# Side-chain changes in a minibinder against a Bacillota macro domain

The target is a macro domain-containing protein from Bacillota, possibly one domain of it: MPADVIVNAANTTLLGGGGVDGAIHQAAGPELLEACRKLNGCKTGEAKITEAYNLTNAKYIIHTVGPVYSGAPTDPILLGSCYQKSLDLALAHGCERIAFPSISTGVYGYPLEEAAVVALSATLEWLERHPDAELTISYCCYKPAEREAYEKAFRQCNLIS

The starting design is a minibinder of 63 residues: MFEVERARGVDESSRRLARELLLLQAEDGAETATAITIRRVRDRRRGRGAPVLYVDNFDIDLR

Predicted complex (target, then binder):
Amino acid sequence: MPADVIVNAANTTLLGGGGVDGAIHQAAGPELLEACRKLNGCKTGEAKITEAYNLTNAKYIIHTVGPVYSGAPTDPILLGSCYQKSLDLALAHGCERIAFPSISTGVYGYPLEEAAVVALSATLEWLERHPDAELTISYCCYKPAEREAYEKAFRQCNLIS
Amino acid sequence: MFEVERARGVDESSRRLARELLLLQAEDGAETATAITIRRVRDRRRGRGAPVLYVDNFDIDLR
Repeated sequence: MPADVIVNAANTTLLGGGGVDGAIHQAAGPELLEACRKLNGCKTGEAKITEAYNLTNAKYIIHTVGPVYSGAPTDPILLGSCYQKSLDLALAHGCERIAFPSISTGVYGYPLEEAAVVALSATLEWLERHPDAELTISYCCYKPAEREAYEKAFRQCNLIS
Repeated sequence: MFEVERARGVDESSRRLARELLLLQAEDGAETATAITIRRVRDRRRGRGAPVLYVDNFDIDLR
């Protein structure tokens, strides 16, 4: 059975937080926290995978930790790694569909337009390295500003007009 | 390097998945949100051409 995946914008403890992370933990139920405790955290720029428990439209949750924005040249490297490591895990687990929130752009402060360019660039680079991957990748834009940033990034990469 | 085509719609599984994530982010009063998708599928008939990405954006009702 094909597997679908939701990506969680987590913190390095993997033990829950605010925003989408808190909502995911609440919806998935307490077994998610117990699974995350066994993972022993996750470094910035890395990703780990769990079952989705009580989420009904996903088989897995991928927990990834984006950088707290500082303006340093490592910020886009770490953010890009979140997308690529999540795609690696999705592919390794036979996933057909993956949905991303906007990573690092809430309290972590990553400017939306820059983050969208990193997300898309990292994804396109990953797809070039994996020519046989069959995957539907969704960027979920809860806020109008996120939609505008992602549409701008897609136009800059000649993916939409 | 990719060739790009605009999709004629997103499949229902992708819509359900995006909606679940968007609902988890929803605050009181949110009515709609947007998802943008890139779909890579294997096209056995295009062995030597540039790979093709299907792109679509769609609104999701959060109410």

The binder's first helix lies across a largely hydrophobic target surface around Ile6, Ala99 and Pro101. Its second strand pairs with the target strand running from Leu135 to Cys141, extending the sheet. Nearby are the target's Tyr142 loop and the helices carrying Leu127 and Phe154.

All structures and binding effects here are computed, and experiment might contradict them. Every change is made in the binder, and each variant is compared with the working design, the best found up to that point.

## 1. p.Arg40Ala

The p.Arg40Ala variant is predicted to bind the target more avidly than the starting design. In the second strand, Arg40 touches target Leu127, Pro131 and Glu134 and hydrogen-bonds to the backbone of Leu127, His130 and Pro131. Alanine keeps only the main-chain pairing with target Leu135. Lost contacts do not explain a gain, though burying and immobilising a long, charged side chain may cost more than its bonds repay. This variant becomes the working design.

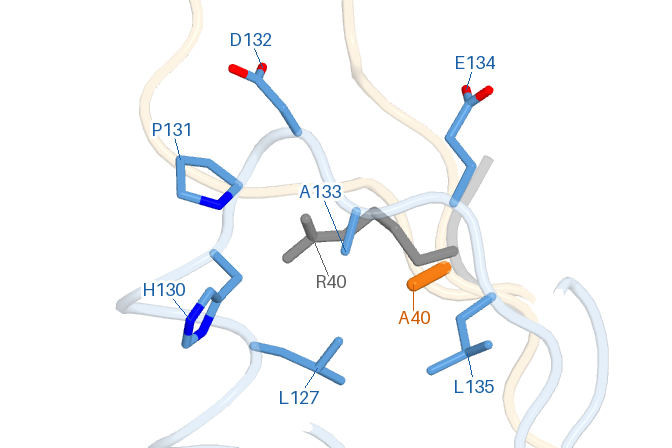
Binder p.Arg40Ala beside target Leu127 and His130 to Leu135, with the old side chain gray, the new one orange and target residues blue. These views use one predicted model apiece and draw its polar contacts as dashes; only those that persist from model to model count as bonds in the text.

## 2. p.Leu17Phe and p.Glu20Met

There is reason to expect that p.Leu17Phe with p.Glu20Met makes binding much weaker. Both lie in the first helix. Phe17 meets the same target residues as leucine, including Ile6 and Ala99, but may crowd them. Met20 cannot reproduce glutamate's hydrogen bonds to the backbone of target Thr56 and Asn57, and it loses touch with Ile6. Binder Asp11 also loses its salt bridge to target Arg97. Either change could be responsible, and neither is kept.

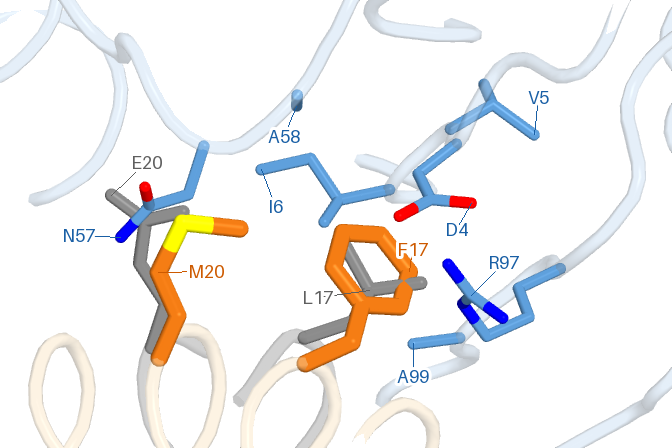
Binder p.Leu17Phe and p.Glu20Met with target Asp4 to Ile6, Asn57, Ala58, Arg97 and Ala99.

## 3. p.Thr37Ser

What p.Thr37Ser does, in the prediction, is leave binding much as it was. Both residues offer a hydroxyl from the second strand, and both hydrogen-bond to target Ser138. Threonine's extra methyl group appears dispensable, but with no gain the working design stands.

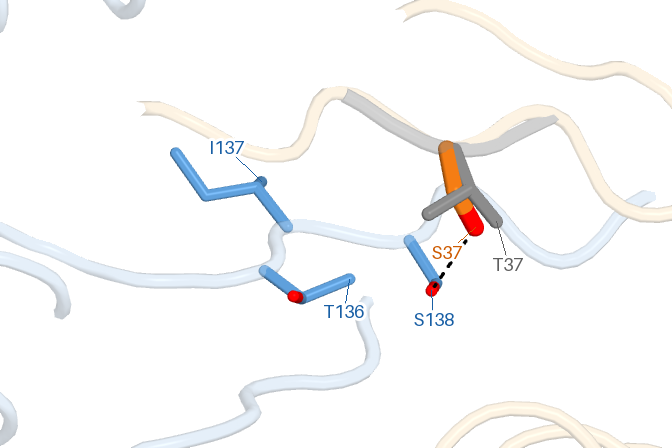
Binder p.Thr37Ser next to target Thr136, Ile137 and Ser138.

## 4. p.Glu20Gln

The p.Glu20Gln variant is expected to bind about as well as the working design. Glutamine preserves the contacts with target Ile6, Leu55 and Asn57, along with the hydrogen bonds to the Thr56 and Asn57 backbone. This helix position therefore seems able to do without a negative charge when a similarly shaped polar group takes over. Glu20 stays.

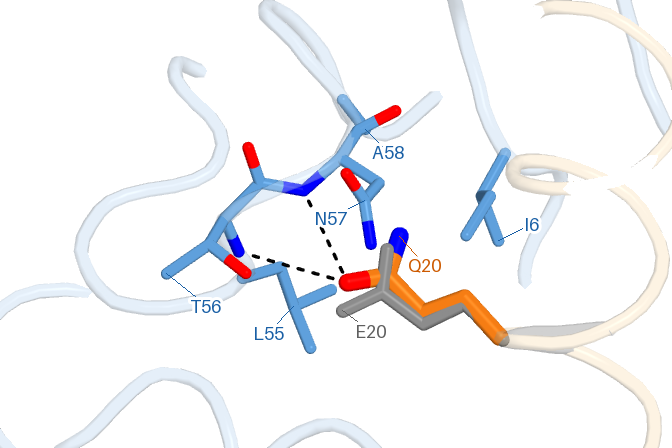
Binder p.Glu20Gln beside target Ile6 and Leu55 to Ala58.

## 5. p.Ile38Gly

There is reason to expect that p.Ile38Gly weakens binding greatly. Isoleucine projects from the second strand onto the rings of target Tyr139 and Phe154. Glycine still pairs with the backbone of target Ile137 but covers neither ring. It probably leaves a hydrophobic cavity and loosens the strand, since glycine is far more flexible than a β-branched residue. The change is discarded.

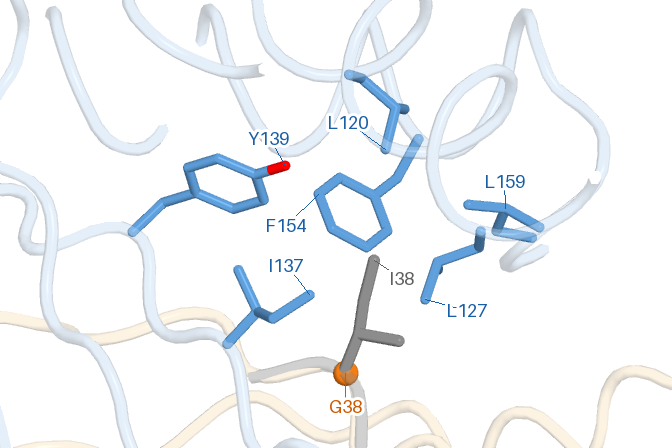
Binder p.Ile38Gly among target Leu120, Leu127, Ile137, Tyr139, Phe154 and Leu159.

## 6. p.Gln25Val

The predicted effect of p.Gln25Val is, basically, to leave binding where it was. At the end of the first helix, glutamine and valine both rest against target Val20 and Tyr142. Nonpolar contact, which either can supply, seems to be enough here. The working design keeps Gln25.

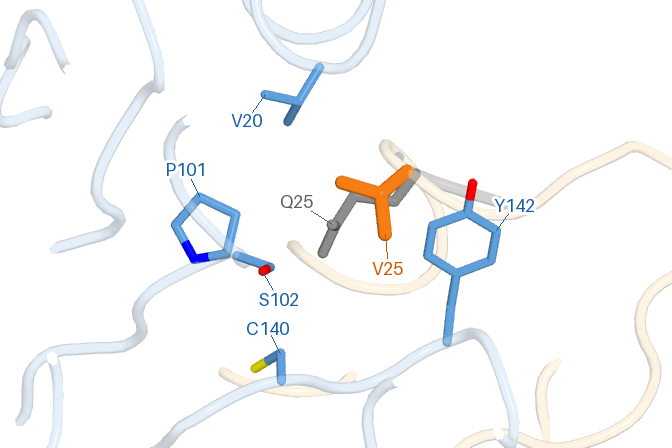
Binder p.Gln25Val near target Val20, Pro101, Ser102, Cys140 and Tyr142.

## 7. p.Ser14Lys

The p.Ser14Lys variant is predicted to bind about as avidly as the working design. Early in the first helix, serine only grazes target Arg97 and Thr136. Lysine settles against Thr136, but the salt bridge between binder Asp11 and target Arg97 disappears. The gain and loss may cancel, and lysine is not adopted.

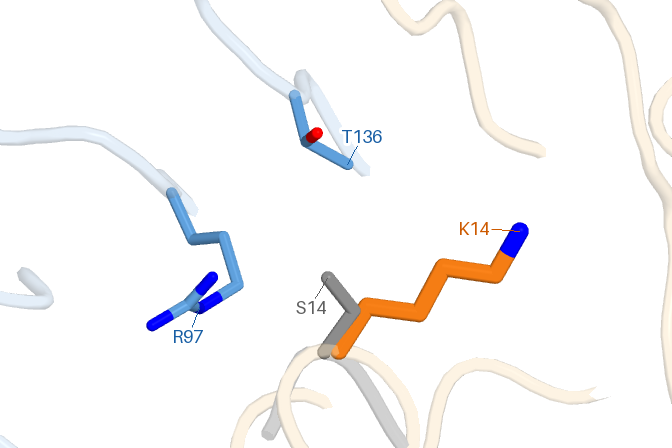
Binder p.Ser14Lys with target Arg97 and Thr136.

## 8. p.Phe2Gln

There is reason to expect that p.Phe2Gln makes binding weaker. From the N-terminal loop, Phe2 lies against Leu124, Leu127 and Glu128 on a target helix, whereas glutamine finds no stable contact. A flexible amide is presumably a poor substitute for an aromatic ring as cover for these leucines. Phe2 is retained.

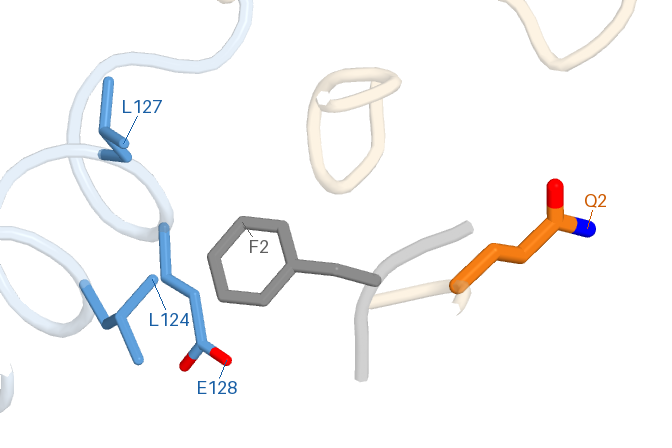
Binder p.Phe2Gln beside target Leu124, Leu127 and Glu128.

## 9. p.Leu21Phe and p.Ile36Val

What p.Leu21Phe and p.Ile36Val do together is sharply reduce predicted binding. In the first helix, Phe21 keeps leucine's contacts with target Ile6, Ala99 to Pro101 and Cys140, and adds Val20 and Ile24. However, binder Leu17 and Glu20 lose some of their own contacts, as though the ring displaces the helix.

In the second strand, Val36 retains its pairing with target Tyr139 and its contact with Phe154 but no longer reaches Tyr150 or Glu151. Overfilling one site and underfilling the other are both plausible causes. Neither change is kept.

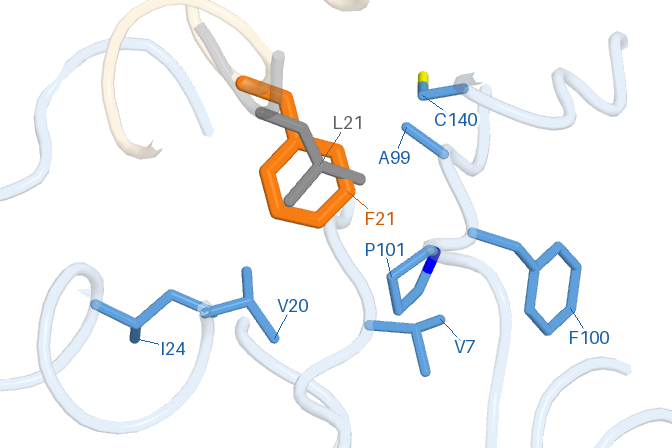
Binder p.Leu21Phe among target Val7, Val20, Ile24, Ala99 to Pro101 and Cys140.

## 10. p.Ser13Ala and p.Pro51Phe

The variant carrying p.Ser13Ala and p.Pro51Phe is predicted to bind less avidly than the working design. Ala13 in the first helix still meets target Arg97, and Phe51 in a loop still meets target Leu127 and Pro131. Binder Arg42 lies less closely against target Glu134, but the contacts offer little further explanation. Losing proline's rigidity may matter, although that change is not tested alone. The pair is set aside.

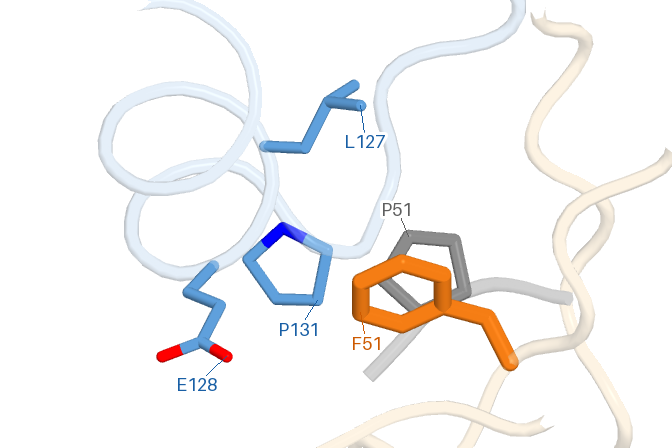
Binder p.Pro51Phe near target Leu127, Glu128 and Pro131.

## 11. p.Leu21Val

There is reason to expect that p.Leu21Val makes binding neither stronger nor weaker. The shorter side chain gives up target Ala99 and Phe100 while keeping Ile6, Pro101 and Cys140. Binder Ala26 and Asp28 gain contacts with target Tyr142, which may compensate. This helix position evidently tolerates a smaller aliphatic residue, but the working design keeps leucine.

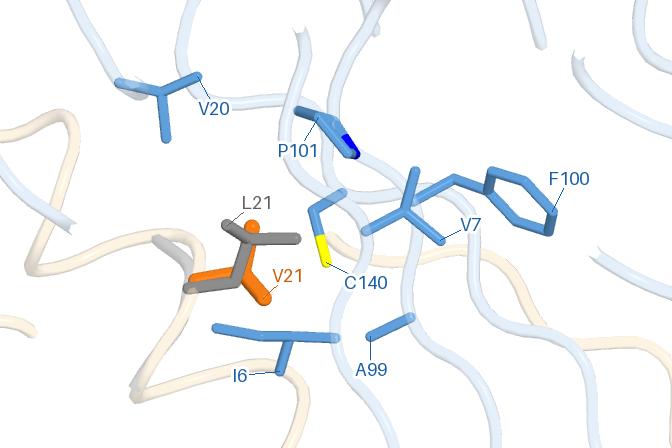
Binder p.Leu21Val among target Ile6, Val7, Val20, Ala99 to Pro101 and Cys140.

## 12. p.Thr34Val and p.Ile60Pro

In the prediction, p.Thr34Val with p.Ile60Pro reduces binding substantially. Val34, in the second strand, keeps threonine's backbone pairing with target Cys141 and its contact with Arg147. Position 60, in the third strand, has no lasting target contact before or after.

Proline lacks a backbone amide hydrogen and may distort the binder's own sheet. That would fit the loss of contacts from binder Ile36 and Asn57 to target Glu151, although removing the Thr34 hydroxyl could also contribute. Both changes are discarded.

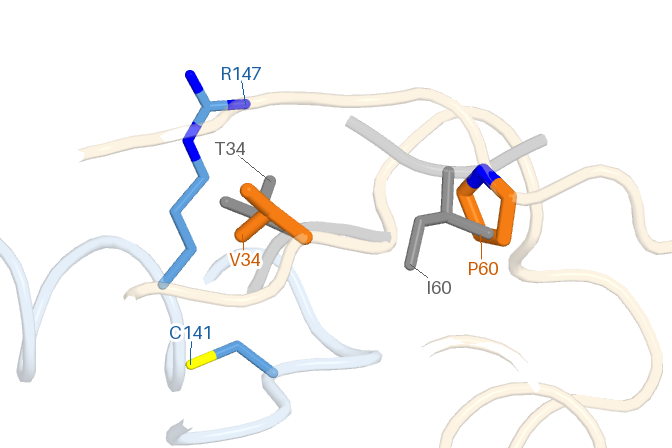
Binder p.Thr34Val and p.Ile60Pro, with target Cys141 and Arg147.

## 13. p.Ser14Thr and p.Ala30Arg

The variant carrying p.Ser14Thr and p.Ala30Arg is predicted to bind more avidly than the working design. Thr14 hydrogen-bonds to target Arg97, which serine only brushes. In the loop after the first helix, Ala30 has no steady partner, whereas Arg30 lies along target Tyr142 and Pro144 and forms a backbone hydrogen bond with Tyr142.

Binder Ala26 and Asp28 also gain contacts with that tyrosine, suggesting a better-seated loop, perhaps helped by arginine's long aliphatic stem. The credit cannot be divided between the changes, and both enter the working design.

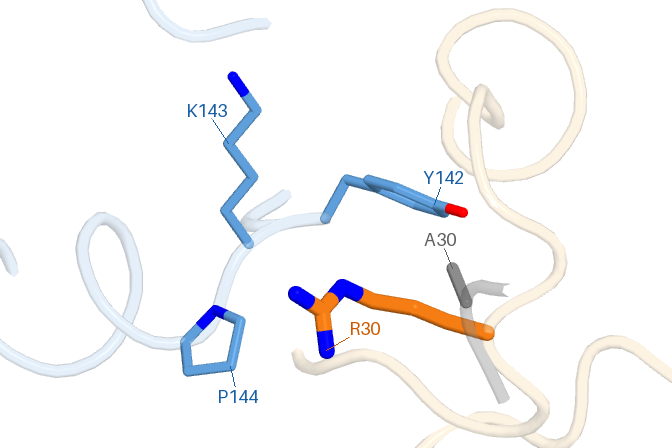
Binder p.Ala30Arg beside target Tyr142, Lys143 and Pro144.

## 14. p.Gly49Arg

There is reason to expect that p.Gly49Arg leaves binding essentially unchanged. This loop position only skims target Pro131 with either residue, so the new side chain probably remains in solvent. The change is not carried forward.

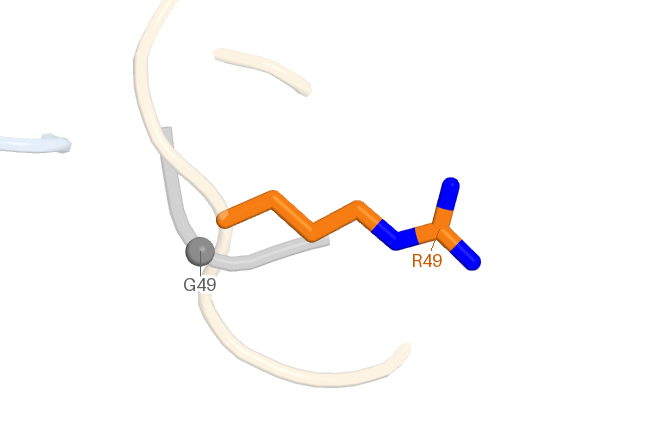
Binder p.Gly49Arg, with no target residue close enough to be drawn.

## 15. p.Ala26Arg and p.Arg42Pro

What p.Ala26Arg and p.Arg42Pro do, basically, is leave predicted binding as it was. Both lie in loops. Arg26 touches target Tyr142 as alanine does. Pro42 gives up arginine's salt bridge to target Asp132 and the backbone hydrogen bond to Glu134, but lies against both residues and Ala133. These peripheral bonds may be worth little, or their loss may be offset. The working design is unchanged.

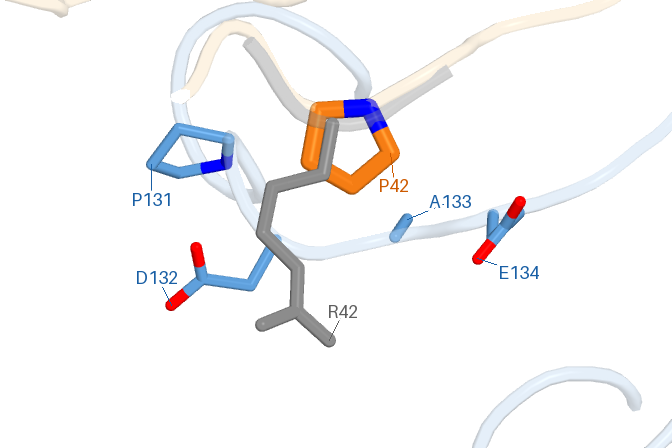
Binder p.Arg42Pro alongside target Pro131 to Glu134.

## 16. p.Ala26Val and p.Ala33Tyr

The variant carrying p.Ala26Val and p.Ala33Tyr is expected to bind less avidly than the working design. Both alanines rest against target Tyr142. Val26 exchanges that contact for a backbone hydrogen bond, while Tyr33, in the second strand, maintains it with a much larger side chain.

Binder Thr14, Leu22 and Gln25 lose their respective contacts with target Arg97, Cys141 and Pro101. Added bulk may shift the helix, though size alone at position 26 is an unlikely cause, since the variant with arginine there holds level. Neither change is kept.

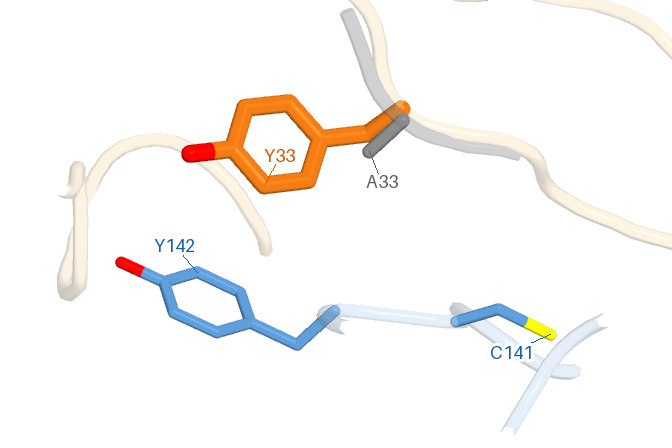
Binder p.Ala33Tyr beside target Cys141 and Tyr142.

## 17. p.Glu20Gln and p.Glu27Arg

There is reason to expect that p.Glu20Gln with p.Glu27Arg makes binding neither stronger nor weaker. Gln20 again preserves the hydrogen bonds to the backbone of target Thr56 and Asn57, although it loses touch with Ile6. In the loop, Arg27 keeps the backbone bond to target Tyr142 and also reaches Gly19.

The hydrogen bonds from binder Thr14 to target Arg97 and from binder Arg30 to target Tyr142 lapse without evident cost, so neither appears indispensable. The working design stands.

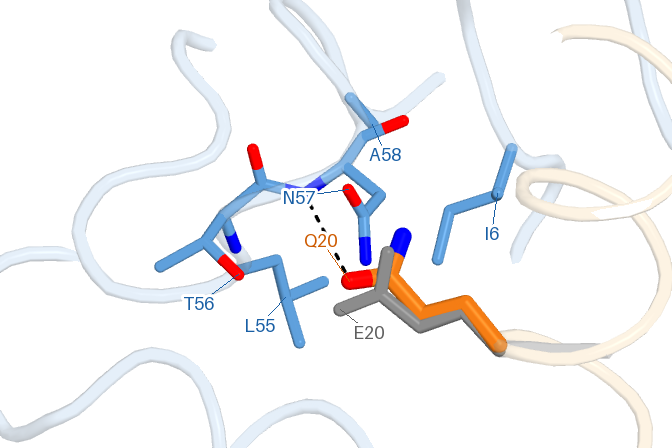
Binder p.Glu20Gln next to target Ile6 and Leu55 to Ala58.

## What the predictions favor

The best design carries p.Ser14Thr, p.Ala30Arg and p.Arg40Ala. It has a confidently modelled interface and is predicted to bind much more strongly than the starting design.

Its sequence is: MFEVERARGVDESTRRLARELLLLQAEDGRETATAITIRAVRDRRRGRGAPVLYVDNFDIDLR

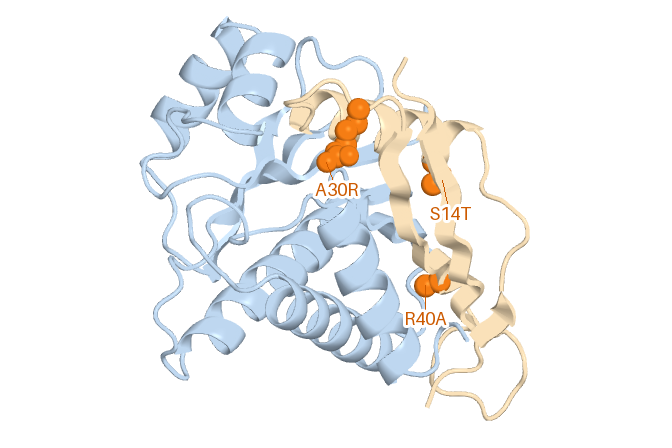
The final complex, with the target pale blue, the binder pale orange and side chains that differ from the start as orange spheres.

The predictions favor a binder that pairs with the target's edge strand through positions 34, 36, 38 and 40 and covers the adjoining hydrophobic surface. The clearest side-chain preferences are for isoleucine at 38, against target Phe154, and phenylalanine at 2, over target Leu124 and Leu127. Alanine is preferred to arginine at 40. Ile36 is also worth keeping, although its replacement is tested only in a pair.

On the binder's helix, the models favor leucine at 17, leucine or valine at 21, and glutamate or glutamine at 20 to bond with the backbone of target Thr56 and Asn57. Thr14 near target Arg97 and Arg30 beside target Tyr142 are favored as a pair. Positions 25, 37 and 49 tolerate the alternatives tried.

The changes to avoid most clearly are glycine at binder position 38 and a polar replacement such as glutamine at 2. Aromatic rings at 17, 21, 33 or 51, methionine at 20 and proline in the third strand also warrant caution, though each appears only alongside another change in a variant with weaker predicted binding.